# Reshaping an antibody Fv against a GNAT family acetyltransferase

The target was a GNAT family acetyltransferase from Oscillospiraceae. Its site paired a strand with a neighbouring helix, where hydrophobic side chains lay among many acidic ones.

Target sequence: MFDMQKLVYFTEGNRFAGSHSEGGGLIRYRVEPDRENEKLLAWCWHEDLCFERAKEKSEESFPLTQEGLDALVLWLQERFEEHT

Starting Fv: VH: EVQLVESGPALVKPTQTLTLTCSFSGFSLSTSVIIASWIRQPPGKALEWLALILPLTKSDYITYSSSLKTRLTISKDTSKSQVVLTMTNMDPVDTATYYCARLLFIAESFILSFALWGRGTLVTVSS VL: QPVLTQPPSASGTPGQRVTISCSGSSSNSGFRSVSWYQQVPGTAPKLLIYGDDKRASGVPDRFSGSKSATSASLAISGLQSEDEADYYCAAFGFKKRLRIVFGGGTKLTVL

The two are predicted to dock like this:
Amino acid sequence: MFDMQKLVYFTEGNRFAGSHSEGGGLIRYRVEPDRENEKLLAWCWHEDLCFERAKEKSEESFPLTQEGLDALVLWLQERFEEHT
Amino acid sequence: EVQLVESGPALVKPTQTLTLTCSFSGFSLSTSVIIASWIRQPPGKALEWLALILPLTKSDYITYSSSLKTRLTISKDTSKSQVVLTMTNMDPVDTATYYCARLLFIAESFILSFALWGRGTLVTVSS
Amino acid sequence: QPVLTQPPSASGTPGQRVTISCSGSSSNSGFRSVSWYQQVPGTAPKLLIYGDDKRASGVPDRFSGSKSATSASLAISGLQSEDEADYYCAAFGFKKRLRIVFGGGTKLTVL
């Protein structure tokens, strides 16, 4: 499954970046809390480049809740499966 | 407490388009995540999954049953906390009880289940 | 497209153990988890088991689920008359896209 931090990591204000590769496919992702608006902000891309250099990013927003974090992971899985 | 209620016509004529609405109460789509699905059951027969929607802010994730994909459209109305299913070209074989349900996803163990069901609404397709 | 096969019927007497199988849910077919639903005639289905072996809230511990490489099973021990219902398995997974399939259902009769 995708490498991901627990909800408390984000409610404490920390940012996370990860990647997953399988069967020749690659997804990289970044997750940031927006505590003021109670959101999780997420980006993912398939280029083997860092966040700042990647040109083709997908973006999504989720509630800063356990249900939102679970949906974020489901979103990453689907973005990976759709690309590969 | 979250509840789901299906609404729509009880009778539809062959070739007409069916529109069903699933209303969710006890939450807000702007502050909560829900994965909604439609399932049907012809009288005396098995359950058949139709479609699901994961409402997102940029682009909803939507998946349809492969056998019915060309006839189905699922969408959301976040202002009303509703999910809508449209099924075109109805035929008597489409007579069934139509259920909406909430899927629960647990990311850590990658588990999906139909955790909560509406009571269902019977749709009869007849001349 | 994979098909989930259940026996069309099962029966037992009160106090016995009954097992209902669900074939075709193997991980080789891209399915990750199985869930089980009870449907009392005239009512909507109700979640019994999720994640292969986990009981939903309020489900008695005489209901249990298991999964092997080739099939899943629902077991009901200490069978009671109120267990008379239809039972469905469902399989969930990703193989190119999200896939959700129900079994054909099993009518359980308590004799």
């Amino acid at each position: 499954m995708f490498d991901m931090q627990k909800l408390v990591y984000f409610t404490e204000g920390n940012r996370f970046a990860g990647s997953h590769s399988e069967g020749g496919g690659l997804i990289r992702y970044r997750v940031e809390p927006d505590r003021e608006n109670e959101k999780l902000l997420a980006w993912c891309w398939h280029e083997d480049l860092c966040f700042e250099r990647a040109k083709e990013k997908s973006e999504e927003s989720f509630p800063l809740t356990q249900e939102g974090l679970d949906a974020l992971v489901l979103w990453l899985q689907e973005r990976f499966e759709e690309h590969t | 407490e979250v509840q789901l209620v299906e609404s729509g016509p009880a009778l539809v004529k062959p070739t007409q388009t069916l529109t069903l609405t699933c209303s969710f109460s006890g939450f807000s789509l702007s502050t909560s995540v829900i994965i909604a699905s439609w399932i049907r059951q012809p009288p005396g027969k098995a359950l058949e999954w139709l479609a699901l929607i994961l409402p997102l802010t940029k682009s909803d994730y939507i998946t349809y049953s492969s056998s019915l994909k060309t006839r189905l459209t699922i969408s959301k109305d976040t202002s009303k906390s509703q999910v809508v299913l449209t099924m075109t070209n109805m035929d008597p074989v489409d007579t069934a009880t139509y259920y909406c349900a909430r899927l629960l996803f647990i990311a850590e163990s990658f588990i999906l289940s139909f955790a909560l069901w509406g009571r269902g609404t019977l749709v009869t397709v007849s001349s | 497209q994979p098909v989930l096969t259940q026996p069309p019927s099962a029966s037992g007497t009160p106090g016995q153990r009954v097992t209902i199988s669900c074939s075709g849910s193997s991980s080789n077919s891209g399915f990750r988890s199985v869930s089980w639903y009870q449907q009392v005639p005239g009512t909507a289905p109700k979640l019994l088991i999720y994640g292969d072996d986990k009981r939903a809230s309020g489900v008695p511990d005489r209901f249990s689920g298991s999964k092997s490489a080739t099939s899943a099973s629902l077991a009901i021990s200490g069978l009671q008359s109120e267990d008379e219902a239809d039972y469905y398995c469902a399989a969930f997974g990703f193989k190119k896209r999200l896939r959700i399939v129900f079994g054909g259902g099993t009518k359980l009769t308590v004799l």

All structures and binding outcomes here were computed, not measured. H: and L: mark the binder's heavy and light chains, target residues have no prefix, and numbering runs sequentially along each chain rather than by an antibody scheme.

At the start, CDR-H2 lay along the strand at E59 to F62, while CDR-H3 and L:F94 covered the helix from E67 to E81. Each mutant was built on, and compared with, the best design so far, called the baseline.

## H:S30D, H:K58Y and H:Y61N

With these swaps, predicted binding deteriorated sharply. In CDR-H2, H:K58 had rested against E59 and E60, and H:Y61 against E78, whereas H:S30 had no steady partner. The mutant could not be placed reliably. Removing a lysine and adding an aspartate may have suited this acidic site poorly.

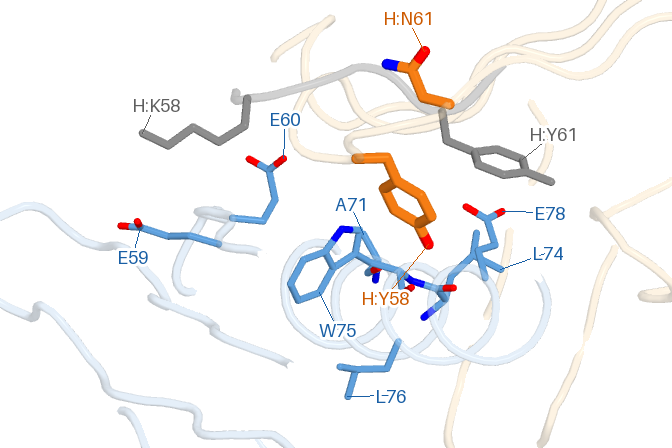
H:K58Y and H:Y61N overlaid on the earlier pose near E59, E60 and E78, with old side chains gray, new ones orange and target residues blue. These views use one predicted model apiece and draw its polar contacts as dashes; the text follows the consensus of the predictions, so the two can differ.

## H:V33Y, H:K58Y and H:I106T

This mutant showed greatly reduced predicted binding. In CDR-H1, H:V33 had fitted against P63, E67 and A71. Tyrosine gave up the helix contacts, lying on F62 and P63 and hydrogen-bonding to the S61 backbone, perhaps because it was too bulky for valine's place. H:Y58 kept the lysine's contacts, and position H:106 still only grazed D70.

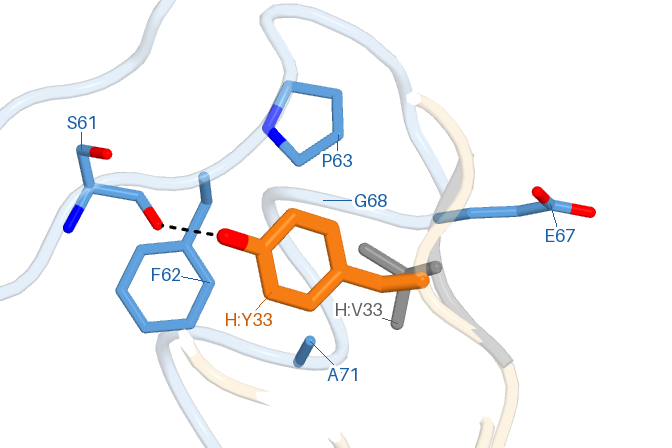
H:V33Y beside S61, F62, P63, E67 and A71.

## H:I35L, H:S109N and L:F92W

The predicted binding outlook was positive, and this mutant became the baseline. H:L35 brushed L74 as isoleucine had, neither H:109 nor L:92 held a steady contact before or after, and H:V33 lost its contact with E67. The contacts did not explain the gain.

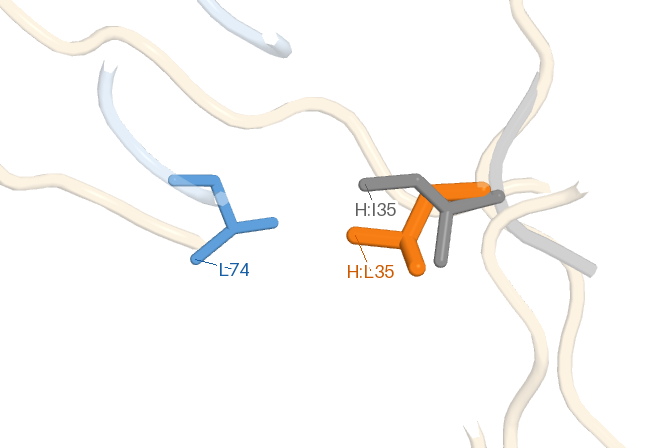
H:I35L next to L74.

## H:S59R, H:F105R, H:E108K and L:R97S

Modeling suggested that the binder lost much of its affinity, and no dependable pose emerged. In the baseline, CDR-H3 had set H:F105 on D70 and L74 and paired H:E108 with K6. H:S59 had bonded to E60 through its backbone, and L:R97 had skimmed E78 and E82. Extra positive charge presumably could not repay the loss of an aromatic contact and a salt bridge.

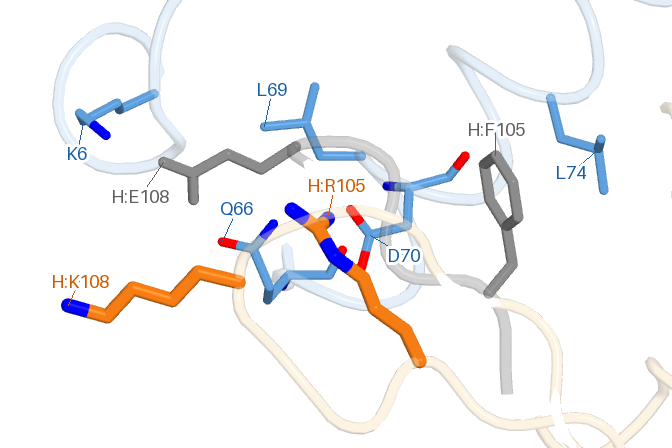
H:F105R and H:E108K overlaid on the earlier pose near K6, D70 and L74.

## H:V33A, H:I34V, H:L56G and H:I106S

The expected effect on affinity was detrimental. H:L56 had lain against E60 and F62, but glycine scarcely reached the strand. H:A33 kept P63 and added E67, H:34 stayed out of contact, and H:106 stayed marginal. The H:R102–E67 and H:E108–K6 salt bridges disappeared, and new contacts with L74, E78 and E81 apparently did not compensate.

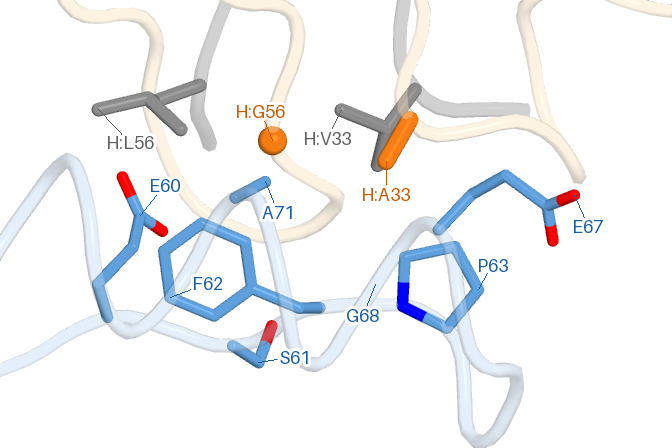
H:V33A and H:L56G with E60, F62, P63 and E67.

## H:I34V, H:E108G, H:F110Q and L:R32K

Computed binding fell far below the baseline. Glycine removed the H:E108 salt bridge to K6, and glutamine at H:110 met M1 where phenylalanine had met Q77. L:K32 lost the arginine's faint touch on M1, and H:34 again had no partner. The CDR-H3 losses were a plausible cause, though no swap was tested alone.

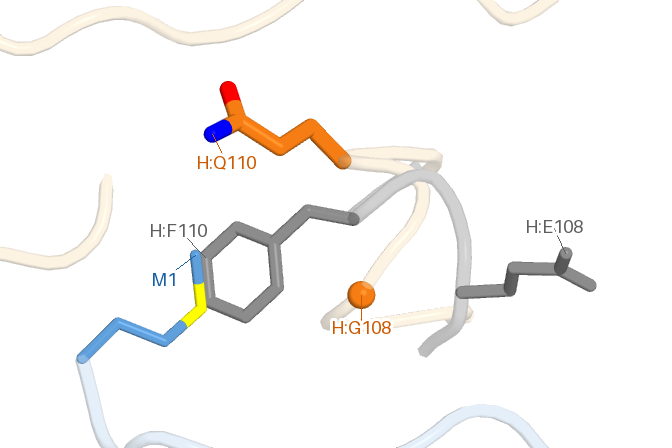
H:F110Q and H:E108G near M1, with the old binder overlaid on the new pose.

## H:L29M, H:F110G and L:K95N

The mutant showed reduced binding in the model. Glycine left H:110 without its Q77 contact, while H:29 and L:95 engaged nothing steadily in either form. H:V33 picked up E67 and L:L98 picked up L74, but the H:R102–E67 salt bridge broke, hinting at a wider shift in CDR-H3.

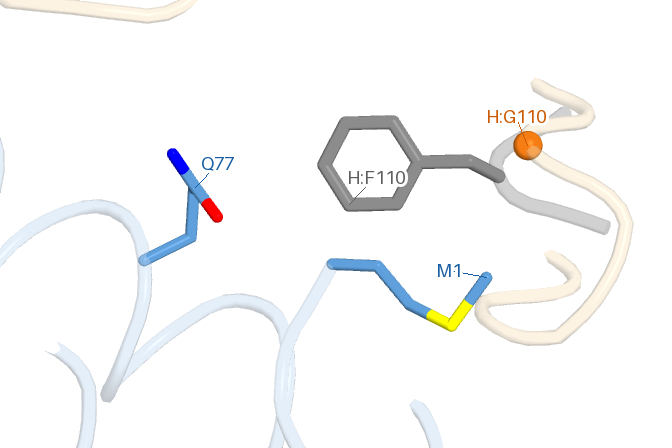
H:F110G with M1 and Q77.

## H:K58N, H:S59K and L:G30R

The computed outlook for binding was strongly negative, and the pose was uncertain. H:K58 had formed a salt bridge with E59, and both it and H:S59 had made backbone hydrogen bonds to E60. L:G30 had no steady contact. A lysine one position along may have been no substitute, since neighbouring side chains often point different ways.

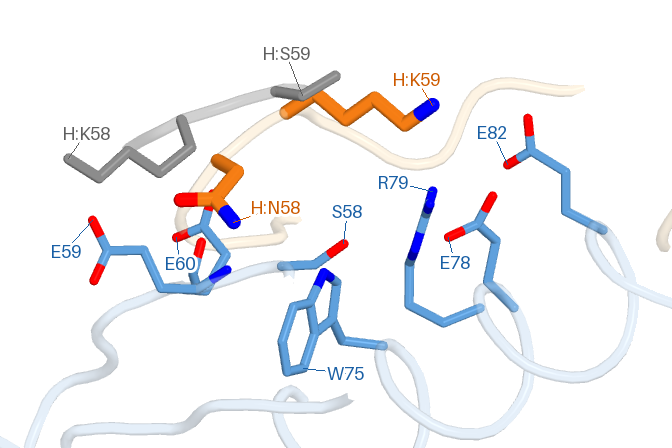
H:K58N and H:S59K overlaid on the earlier pose near E59, E60 and E78.

## H:L54D, L:F94Y and L:L98Y

Modeling pointed to a large loss of affinity. H:L54 had sat on A71, whereas aspartate put a negative charge beside E78, probably a repulsive pairing. In CDR-L3, L:Y94 lost phenylalanine's hold on L74, Q77 and E81, and L:Y98 came onto L74, Q77 and E78. The H:S59–E60 and H:E108–K6 links also went.

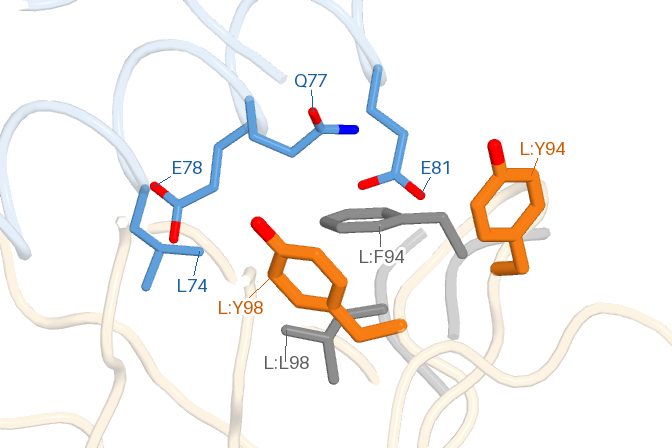
L:F94Y and L:L98Y near L74, Q77, E78 and E81, with the old binder overlaid on the new pose.

## H:V33Q, H:F105H and H:F110V

The predicted effect on affinity was severely detrimental. H:V33 had touched P63, H:F105 had covered D70 and L74, and H:F110 had leaned on Q77. More polar or smaller replacements may have weakened that packing, but there was no trustworthy pose to check.

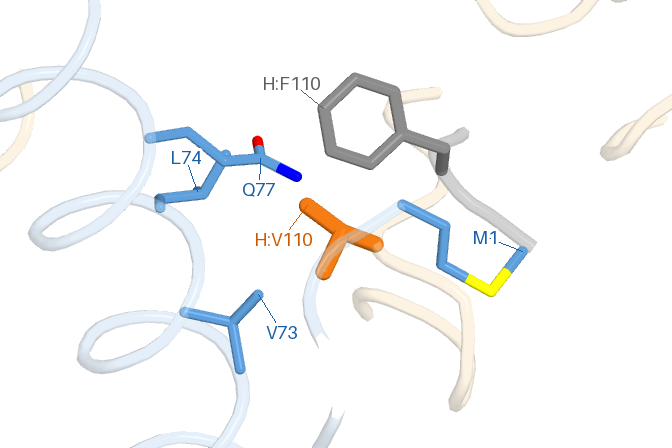
H:F110V with M1, V73, L74 and Q77.

## H:L56K, H:F110L and L:F94R

Predicted binding deteriorated steeply, leaving no well-defined pose. Charged residues replaced H:L56, which had lain on E60 and F62, and L:F94, which had spanned L74, Q77 and E81. H:110 also lost its ring beside Q77. Despite the nearby acids, H:56 and L:94 probably needed nonpolar surface more than charge.

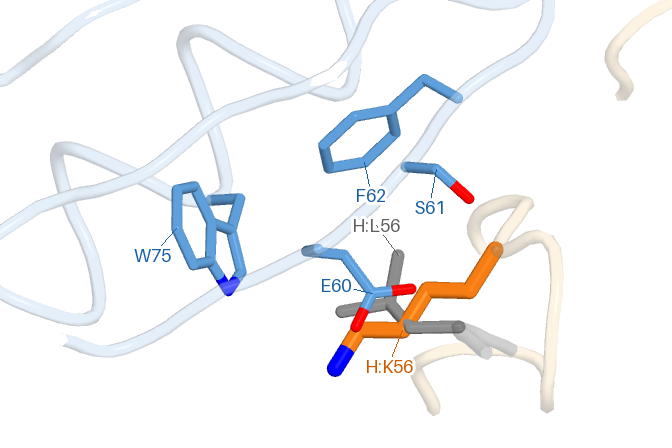
H:L56K with E60, F62 and W75.

## H:L35Y, H:T57Y and H:F105Y

This mutant showed much weaker computed binding and could not be positioned with confidence. H:T57 had hydrogen-bonded to E60 through both backbone and side chain, H:L35 had grazed L74, and H:F105 had covered D70 and L74. A large ring in place of the compact threonine may have disturbed the fit along the strand.

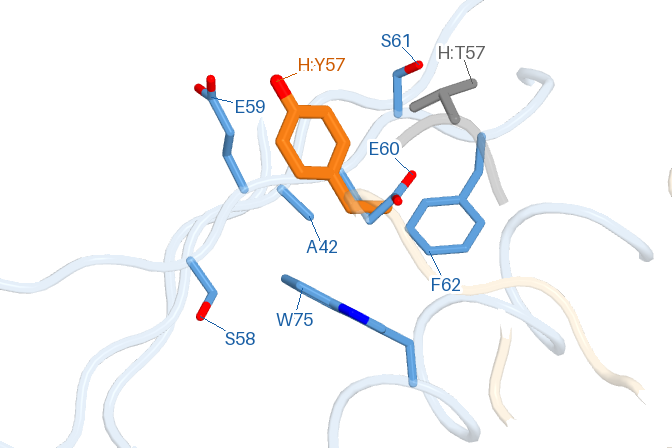
H:T57Y overlaid on the earlier pose near E59, E60 and S61.

## H:I34V, H:L54M, L:K95N and L:R99F

The modeled binding outlook was favorable, and these swaps joined the baseline. Only H:54 contacted the target steadily, moving from A71 as leucine to L74 as methionine, whose flexibility may have suited the helix surface. Elsewhere, L:R32 gained a salt bridge to E81 and L:K96 a hydrogen bond to the T84 backbone, while the H:K58–E59 and H:E108–K6 salt bridges lapsed. No single swap could be credited.

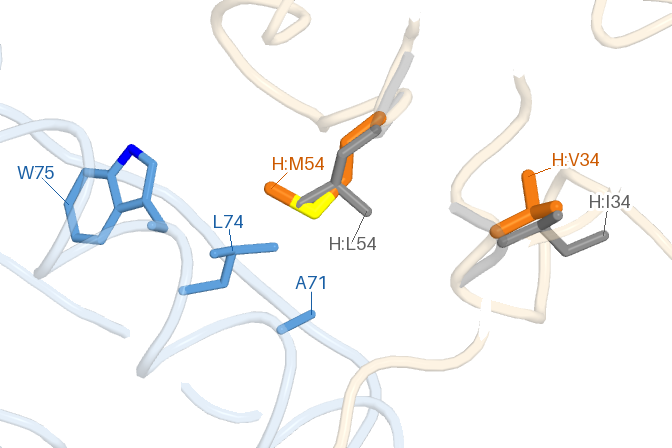
H:L54M and H:I34V with A71, L74 and W75.

## H:L29M, H:P55V and H:F110G

Modeling suggested that the binder gained affinity, so this mutant became the baseline. H:G110 gave up Q77 and only brushed M1, while H:29 and H:55 had no steady partners before or after. H:V33 regained E67, and H:T57 added a hydrogen bond to the S61 backbone.

H:L29M and H:F110G had earlier appeared in a losing mutant, so context mattered. Removing the proline may have let CDR-H2 settle against the strand, although the baseline had also changed in between.

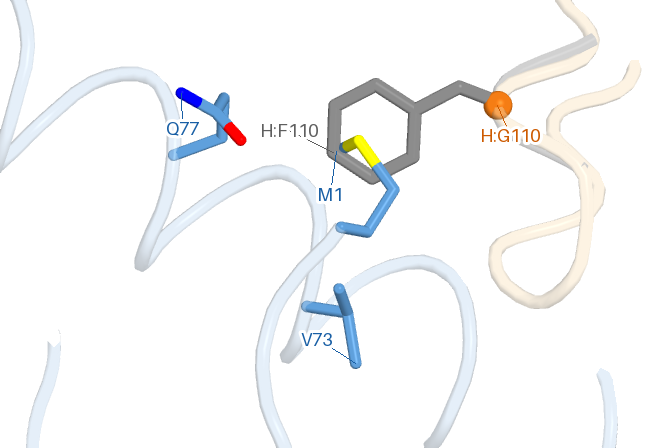
H:F110G with M1, V73 and Q77.

## H:L35A, H:I106V and L:R97F

The expected effect on affinity was strongly detrimental. By now H:L35 rested on L74 and L:R97 formed a salt bridge with E82. Alanine fell short of L74, phenylalanine merely skimmed E82, and H:M54 exchanged W75 for A71. Position H:106 still grazed D70, making the other swaps the likelier causes.

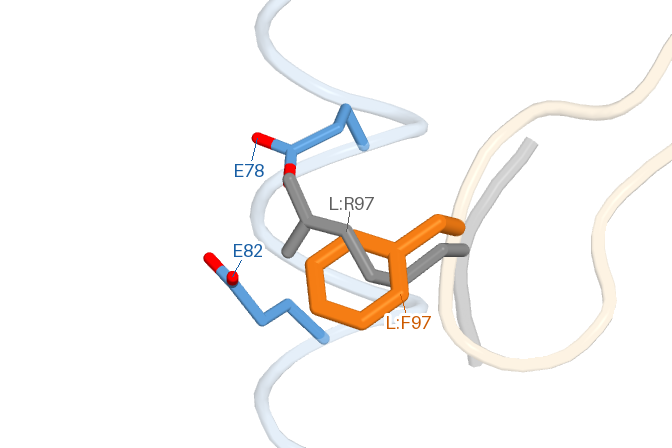
L:R97F with E78 and E82.

## H:L35W, H:T57R and H:Y61R

Predicted binding deteriorated against the baseline. Where H:Y61 had leaned on E78, arginine lay on W75 and formed salt bridges with E78 and E82, but also approached the like-charged R79. H:R57 kept the backbone bond to E60 yet lost threonine's bonds to S61. H:W35 still met L74, while H:M54 left W75. These costs seemingly outweighed the salt bridges and new CDR-H1 bonds to T65 and E67.

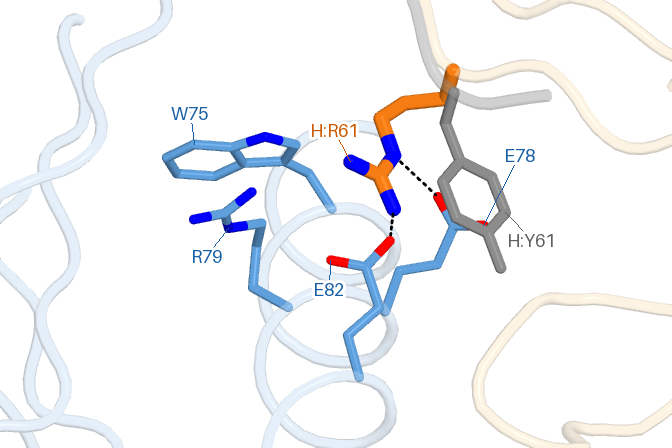
H:Y61R among W75, E78, R79 and E82.

## H:L56M, H:S59I and H:R102K

The mutant showed essentially unchanged predicted binding and was not carried forward. H:M56 kept E60 and F62 and added W75, H:I59 preserved the backbone bond to E60, and H:K102 maintained the salt bridge to E67. Each swap apparently retained the chemistry that mattered.

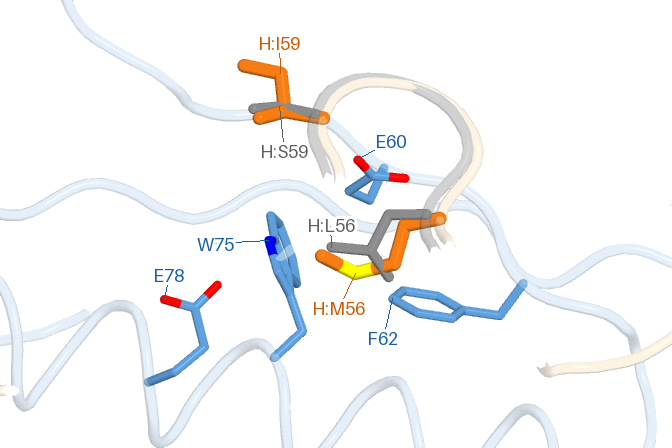
H:L56M and H:S59I with E60, F62 and W75.

## H:K58R, H:F105Y and L:W92F

The predicted binding outlook was neutral, and the baseline stood. H:R58 kept lysine's contacts and added a salt bridge to E59, H:Y105 still covered D70 and L74, and L:F92 lost tryptophan's contact with L74. Gains and losses may have cancelled. Tyrosine seemed tolerable at H:105, which suggested that H:L35Y or H:T57Y lay behind the earlier all-tyrosine setback.

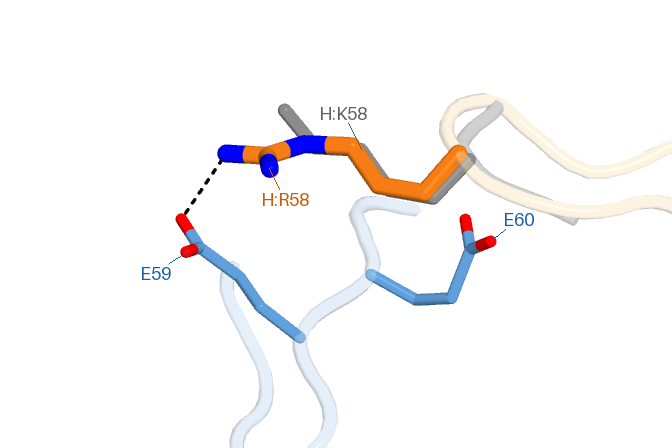
H:K58R with E59 and E60.

## The final design and what the target wants

The best design carried H:L29M, H:I34V, H:I35L, H:L54M, H:P55V, H:S109N, H:F110G, L:F92W, L:K95N and L:R99F. It was predicted to bind far better than the start, with a confidently modeled interface.

Final Fv: VH: EVQLVESGPALVKPTQTLTLTCSFSGFSMSTSVVLASWIRQPPGKALEWLALIMVLTKSDYITYSSSLKTRLTISKDTSKSQVVLTMTNMDPVDTATYYCARLLFIAENGILSFALWGRGTLVTVSS VL: QPVLTQPPSASGTPGQRVTISCSGSSSNSGFRSVSWYQQVPGTAPKLLIYGDDKRASGVPDRFSGSKSATSASLAISGLQSEDEADYYCAAWGFNKRLFIVFGGGTKLTVL

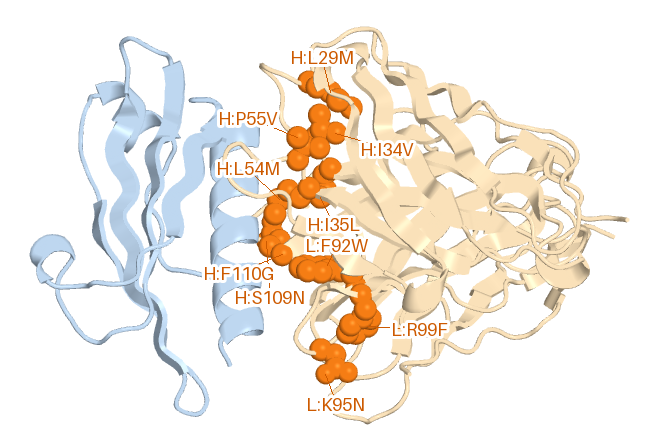
The final complex, with the target pale blue, the binder pale orange and side chains that differ from the start as orange spheres.

Along the strand, the predictions favored backbone hydrogen bonds from H:57, H:58 and H:59 to E60, with threonine at H:57 also bonding to S61. They favored lysine or arginine at H:58, leucine or methionine at H:56 against F62, and a compact valine at H:33 between strand and helix.

On the helix, they favored hydrophobic cover for L74 from H:L35, H:M54, L:W92 and phenylalanine or tyrosine at H:105. H:A107 at D70, H:Y61 at E78 and L:F94 across Q77, E78 and E81 extended that patch. Around it, the preferred positive charges had specific partners: H:102 with E67, L:R32 with E81 and L:R97 with E82.

The predictions disfavored mutants that put an acid beside E78, added bulk at H:33 or H:57, trimmed H:35 or H:56, or placed a charge at H:56, H:105 or L:94. Because swaps always came in groups, these preferences remained inferences, but together they pointed to an intact hydrophobic center with salt bridges around its rim.